# Mutating an antibody Fv against an anti-sigma factor antagonist

The only phenylalanine in this binding site sits on a helix, in a stretch of valines and alanines with charged residues around its edges. The target was an anti-sigma factor antagonist from an unclassified Acidobacteriota bacterium, possibly just one domain of it. All structures and outcomes here were computed by comparing predicted interfaces, and none was measured.

Target: MAQPRLELEKLAGSDGDRLILGLKGPLSVETVPNFIQTVRPERAAHLILEMSGVSFLDSAGVGALVQLFVHRRNKGQTFALAGLTHQGSAIIQVAGLRKLFPTYASSEEALASGNH

Starting Fv: VH: QVQLVQSGAEVKKPGSSVKVSCKASGGNFEKSVFGWVRQAPGQGLEWVGSVLPVVDLANYARKFQGRVTITADKSSNIAYMELTSLRFEDTAVYYCARDSRDDDDDLSYLNELRFDVWGQGTTVTVSS VL: QSALTQPPSASGSPGQSVTISCTGTYNDVRYMNFVSWYQQHAGKVPKLMIFEASKRPSGVPDRFSGSKSGNTASLTVSGLQAEDEADYYCSSAGKLVLTLVFGGGTKLTVL

Co-folded model of the target and the binder:
Amino acid sequence: MAQPRLELEKLAGSDGDRLILGLKGPLSVETVPNFIQTVRPERAAHLILEMSGVSFLDSAGVGALVQLFVHRRNKGQTFALAGLTHQGSAIIQVAGLRKLFPTYASSEEALASGNH
Amino acid sequence: QVQLVQSGAEVKKPGSSVKVSCKASGGNFEKSVFGWVRQAPGQGLEWVGSVLPVVDLANYARKFQGRVTITADKSSNIAYMELTSLRFEDTAVYYCARDSRDDDDDLSYLNELRFDVWGQGTTVTVSS
Amino acid sequence: QSALTQPPSASGSPGQSVTISCTGTYNDVRYMNFVSWYQQHAGKVPKLMIFEASKRPSGVPDRFSGSKSGNTASLTVSGLQAEDEADYYCSSAGKLVLTLVFGGGTKLTVL
Repeated sequence: MAQPRLELEKLAGSDGDRLILGLKGPLSVETVPNFIQTVRPERAAHLILEMSGVSFLDSAGVGALVQLFVHRRNKGQTFALAGLTHQGSAIIQVAGLRKLFPTYASSEEALASGNH
Repeated sequence: QVQLVQSGAEVKKPGSSVKVSCKASGGNFEKSVFGWVRQAPGQGLEWVGSVLPVVDLANYARKFQGRVTITADKSSNIAYMELTSLRFEDTAVYYCARDSRDDDDDLSYLNELRFDVWGQGTTVTVSS
Repeated sequence: QSALTQPPSASGSPGQSVTISCTGTYNDVRYMNFVSWYQQHAGKVPKLMIFEASKRPSGVPDRFSGSKSGNTASLTVSGLQAEDEADYYCSSAGKLVLTLVFGGGTKLTVL
């Protein structure tokens, strides 16, 4: 059987200030290790994950998002989600995570929020 | 080295509340996960809920939703479980337990809890 | 009500091997990778014996081994000794972060 794949694509930004990463595929127990390995080293001051391509999110995926939030907060860096699907939004809400990091309907809204 | 010491036994009336404390020593309190597990007389282990102190995130078994609050005081290294609206069937030993992994680089254990350190247990008896 | 099913009892004679099963009642086999096993002697606190389906914490004898196949995890106790008489619980991840479920427990008797 083929392994599930999660693809990451830089949609906008640079390592120095703001970075938007688009995710495509499931964020779940099989894909989390590669996701963490790819995203955790990012040095951008402000990271936005564009999640519209993530149609399946389980507890392992949520755990990875919490891990990244804590890691970045410890370095004075920000972390936000954009474009969650209905399933992703429901899981984030049930897990109690809306208080931890901002979620936006789109990456455009996330960028507009950060332009104070 | 890593140790959990719980508050003493409680006798409570139905409809009241109990708050059990769990003092942790050793390890990194903030990055450890603290769980509460109960065991009624002659029964098996039942998970009640867990907390991750570093972000004040807690989740609970569905059975206890609305009656339980699990918190952690990072300044004193004490985890708490408060259970309200007590019933006779809440009579049990209540354990605090710890996933004592505290590697600064890895919180992957949030979806794979393993409790490697246990408190001595606190007996809560609900009787009229 | 547990989502993990264990036989209520198991037994063996000294020197034999005994296997205790833990079967998930929900069809998400991915979480069987996170099964842990706990030993609890009468009147004592539980002790972690196996984690991540097959790994042993430091200090746990190698005669305790874990495995998984499909939706079932197994704890095998080889070279059975009298002190192995205890209750054994499996656990696995719940649906959300910071959540966990226990199996109903298996009382192991050494004959």

H: and L: mark the antibody's heavy and light chains, each numbered sequentially, and unprefixed residues belong to the target. Each trial was built on and compared with the parent, the best design up to that point.

## Trial 1: H:L52→G + H:V55→T

H:L52→G + H:V55→T came out far behind in the prediction. In the parent's CDR-H2, H:V55 rested against F69 and L100, while H:L52 grazed V66. The variant could not be placed reliably on the target. Removing a side chain and putting a hydroxyl into a greasy contact could each have hurt, and their effects were not separated.

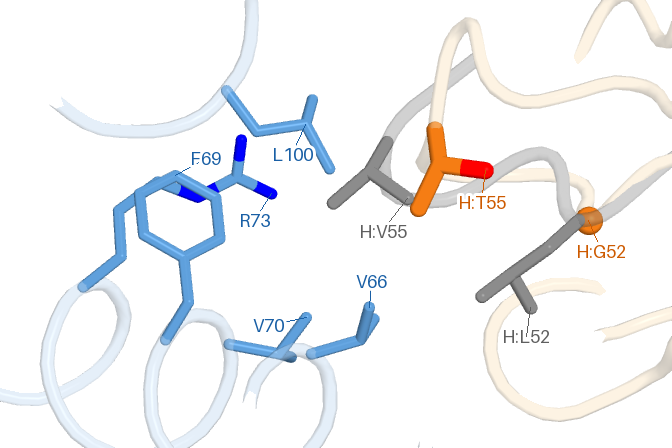
H:L52→G + H:V55→T laid onto the parent's pose near V66, F69, V70, R73 and L100, with old side chains gray, new ones orange and target residues blue. Dashes in these pictures mark polar contacts in a single prediction; only those that persist from model to model count as bonds in the text.

## Trial 2: L:L96→R

Predicted affinity fell with L:L96→R. The CDR-L3 leucine had leaned on V94, and with arginine there the model found no trustworthy binding arrangement. A valine offers nothing to pair with a positive charge, which probably made the swap costly.

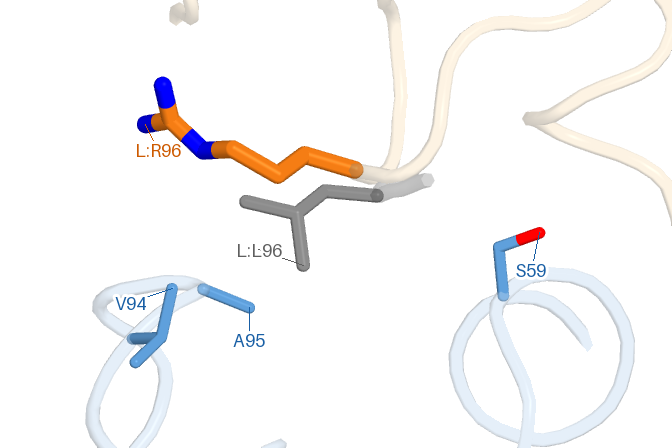
L:L96→R with S59, V94 and A95.

## Trial 3: H:L107→Y

H:L107→Y left predicted affinity about unchanged. The CDR-H3 leucine had lain against Q67 and V70, whereas the tyrosine met I36, and H:D104 gained a backbone hydrogen bond with R40. This looked like an even trade of contacts, and the leucine stayed.

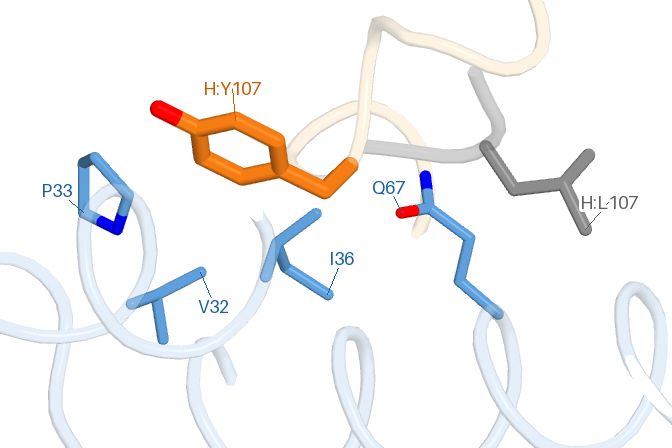
H:L107→Y near V32, P33, I36 and Q67, with the old binder laid onto the new pose.

## Trial 4: H:N111→L + L:L96→G

With H:N111→L + L:L96→G, predicted affinity dropped sharply. The parent had H:N111 against S59 and A60 and L:L96 against V94, but the variant's placement was uncertain. Glycine left no side chain to cover V94, a plausible cost, though the heavy-chain mutation may have contributed too.

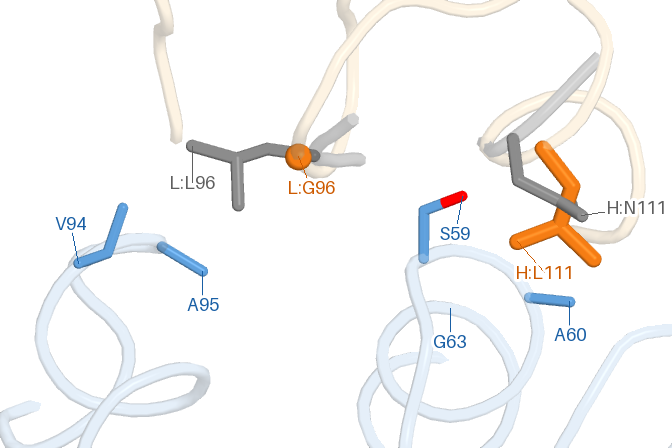
H:N111→L + L:L96→G with S59, A60, G63, V94 and A95.

## Trial 5: H:L107→R + L:R30→N

The pair H:L107→R + L:R30→N finished well behind the parent in the prediction. H:L107 had covered Q67 and V70, and L:R30 in CDR-L1 had lain along V29 and E30, forming a salt bridge with the latter. No dependable complex emerged. Either a new charge beside V70 or the loss of E30's charge partner could have been responsible.

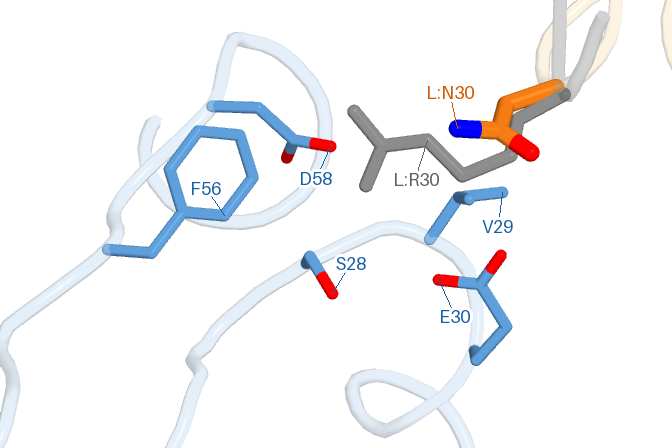
L:R30→N with S28, V29, E30, F56 and D58.

## Trial 6: H:L57→K

H:L57→K caused a large fall in predicted affinity. This CDR-H2 leucine had sat against L97, and the lysine variant had no convincing docked structure. Charge likely suited that hydrophobic spot poorly, especially with K99 in the same target loop.

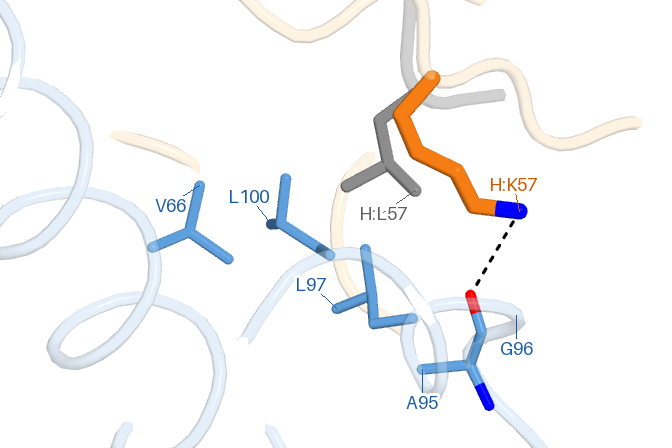
H:L57→K with V66, A95, G96, L97 and L100.

## Trial 7: L:L96→I

L:L96→I came out ahead in the prediction and became the parent. Leucine had contacted V94, and isoleucine reached both V94 and A95. The two have the same size and nonpolar character, so the gain probably came from shape, with the earlier branch fitting this end of the helix better.

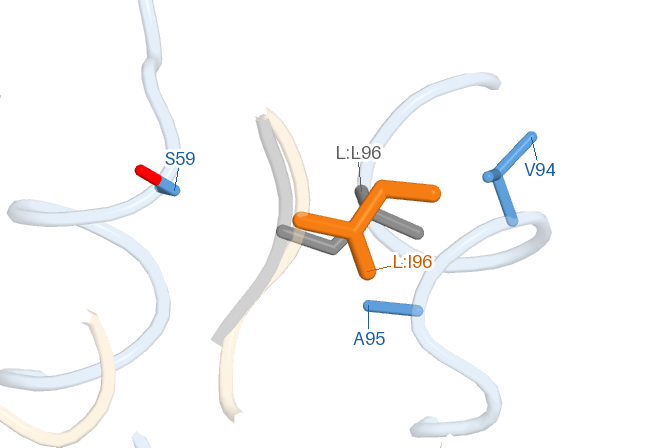
L:L96→I with S59, V94 and A95.

## Trial 8: H:S108→F

Predicted affinity rose with H:S108→F, which was carried forward. The CDR-H3 serine had made no consistent contact with the target, while phenylalanine settled against Q67. Glutamine has methylene groups and a flat amide for a ring to lie on, so the mutation seemingly put an unused position to work.

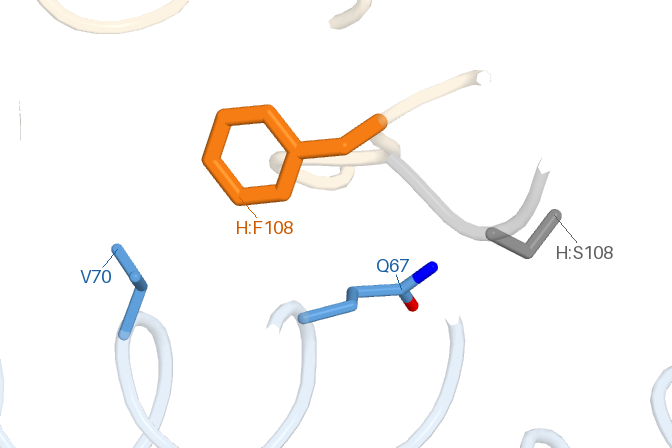
H:S108→F near Q67 and V70, with the old binder laid onto the new pose.

## Trial 9: H:D104→E

H:D104→E made little difference to the prediction and was not kept. The CDR-H3 aspartate had only brushed R40, and glutamate brushed R40 and N74. The extra methylene extended the acid's reach without giving it a firm partner in this parent.

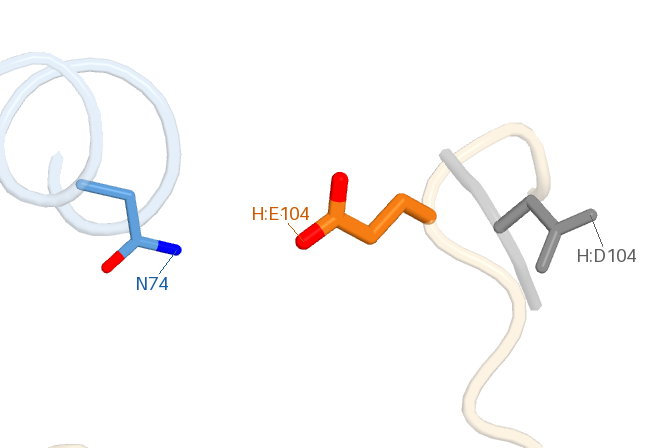
H:D104→E with N74.

## Trial 10: H:N111→Y

H:N111→Y raised predicted affinity and joined the parent. Asparagine had touched S59 and A60, whereas tyrosine spanned A60 and V29. Nearby, H:F108 gained a backbone hydrogen bond with Q67. The ring probably covered these small nonpolar residues better than the amide had. Its gain also suggested that bulk at H:111 was not in itself the trouble in trial 4.

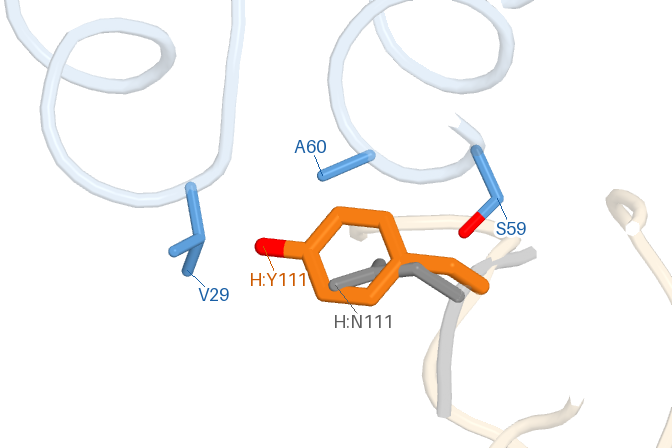
H:N111→Y with V29, S59 and A60.

## Trial 11: H:K31→H + L:K95→P

The prediction was roughly level for H:K31→H + L:K95→P. In CDR-H1, lysine had skimmed N74, and histidine skimmed V70 and N74. In CDR-L3, both lysine and proline made only glancing contact with S59. These positions appeared peripheral, and the parent kept both lysines.

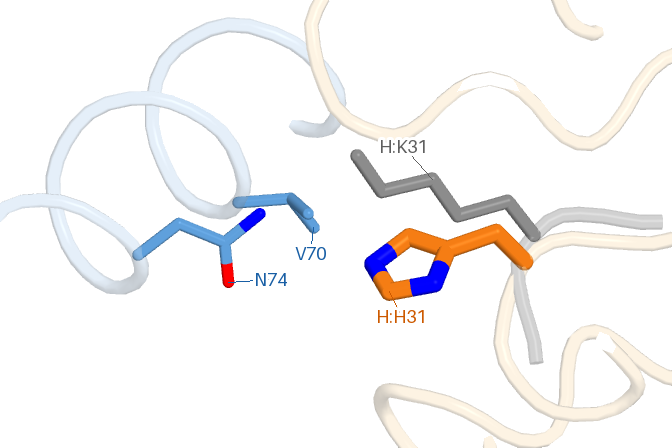
H:K31→H with V70 and N74.

## Trial 12: L:V97→F

L:V97→F moved ahead in the prediction and was retained. The CDR-L3 valine had contacted V62, and phenylalanine extended across V62, G63 and V66. Glycine leaves open space on a helix surface, which the ring probably filled. H:V55 also gained contact with V66, while H:L110 lost it and H:F108 lost its backbone hydrogen bond with Q67.

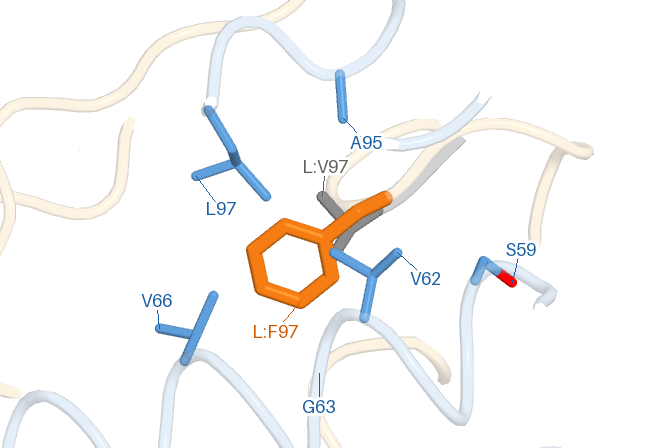
L:V97→F with S59, V62, G63, V66, A95 and L97.

## Trial 13: L:A93→G

Predicted affinity held about steady with L:A93→G, so the parent stood. Neither residue at this CDR-L3 position engaged the target consistently. Elsewhere, backbone hydrogen bonds appeared between H:D56 and K99 and between H:F108 and Q67, while H:L57 came off L97. These indirect shifts apparently balanced out.

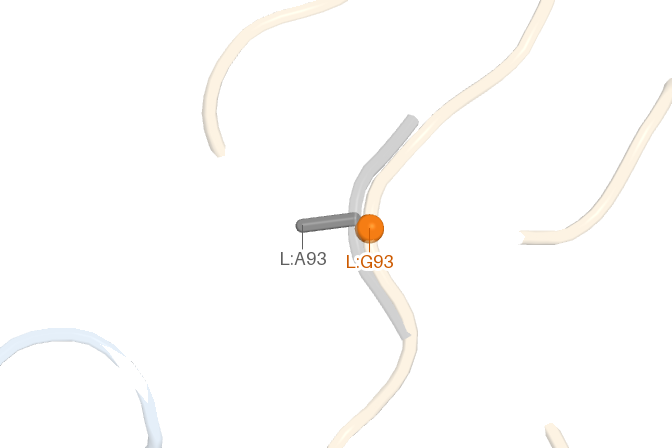
L:A93→G, with no target residue close enough to be drawn.

## Trial 14: H:D104→E + L:A93→G

Together, H:D104→E + L:A93→G came out ahead in the prediction, and both were kept. In this parent, H:D104 had a backbone hydrogen bond with Q67. Glutamate instead lay against V70 and H71 and hydrogen-bonded to H71 and N74. L:G93 stayed clear of the target, but H:F108 gained contacts with A60 and G63, and H:D56 a backbone hydrogen bond with K99.

Each mutation had been neutral alone, although the glutamate was tested in an earlier parent. Glycine may have let the loops adjust so that the longer acid found partners, or the mutations adopted since trial 9 may have prepared that fit.

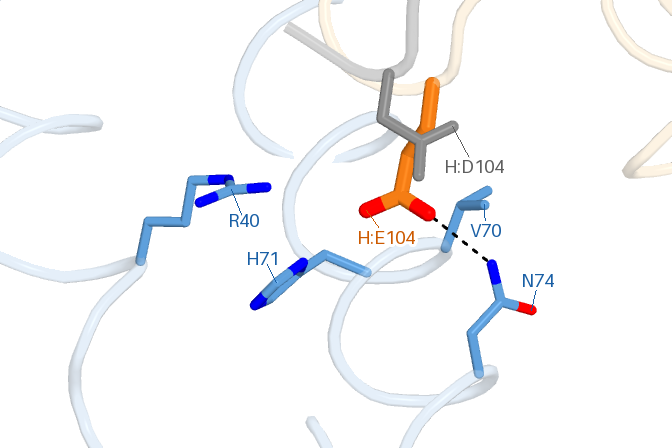
H:D104→E with R40, V70, H71 and N74.

## Trial 15: H:L57→T + H:D106→Y

Predicted affinity declined with H:L57→T + H:D106→Y, and neither was kept. H:L57 had by then been resting on G96, and threonine contacted L97 instead. H:D106 had grazed Q67, while tyrosine found no lasting partner. H:Y111 gained contact with V29 and L:F97 with L97, but H:E104 lost its packing and hydrogen bond with H71, and H:D56 its backbone hydrogen bond with K99. Those losses may have outweighed the gains, though neither mutation could be singled out.

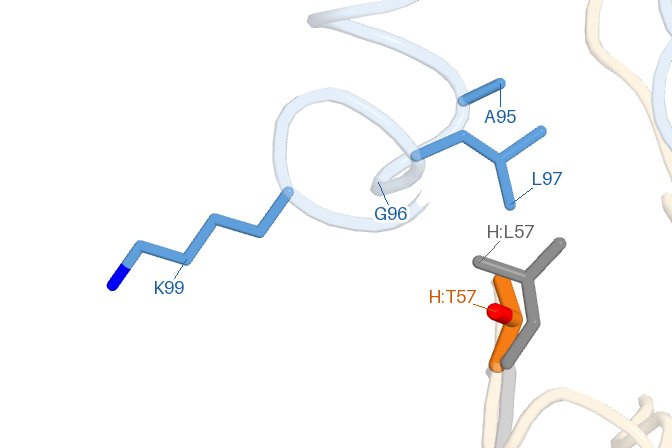
H:L57→T with A95, G96, L97 and K99.

## The final design

The best design came from trial 14 and carried H:D104→E + H:S108→F + H:N111→Y + L:A93→G + L:L96→I + L:V97→F. It came out far ahead of the starting Fv in the prediction, with a confidently modelled interface.

Final Fv: VH: QVQLVQSGAEVKKPGSSVKVSCKASGGNFEKSVFGWVRQAPGQGLEWVGSVLPVVDLANYARKFQGRVTITADKSSNIAYMELTSLRFEDTAVYYCARDSRDDEDDLFYLYELRFDVWGQGTTVTVSS VL: QSALTQPPSASGSPGQSVTISCTGTYNDVRYMNFVSWYQQHAGKVPKLMIFEASKRPSGVPDRFSGSKSGNTASLTVSGLQAEDEADYYCSSGGKIFLTLVFGGGTKLTVL

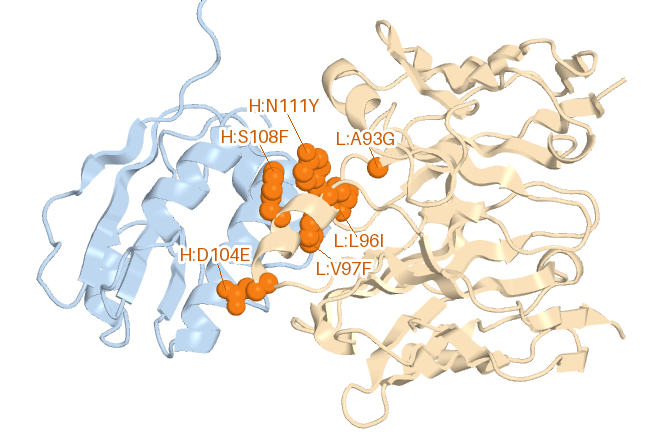
The whole final complex, with the target pale blue, the binder pale orange and side chains that differ from the start as orange spheres.

## What this target wants from a binder

The predictions favor aromatic rings over the small residues of the central helix. L:F97 covered V62, G63 and V66, and H:Y111 ended up against S59 and A60. H:F108 ultimately spread across V32, I36, A60, G63, A64 and Q67. Around these, the modelled interface favors aliphatic side chains: L:I96 on V94 and A95, H:V55 on F69 and L100, H:L57 by G96, and H:V54 and H:L107 on V70. Tyrosine was also tolerated at H:107.

Polar groups belong where they have partners at the rim. L:R30 paired with E30, H:D105 with R40 and L:Y31 with D58, although none was mutated alone. Glutamate at H:104 reached H71 and N74, but its predicted benefit appeared only alongside L:G93 in the later parent.

The clearest thing to avoid is positive charge against the hydrophobic stretch from V94 to L97, where arginine at L:96 and lysine at H:57 each lowered predicted affinity. Cutting hydrophobic contact residues down to glycine or threonine also looked unfavorable, though that evidence came only from paired mutations.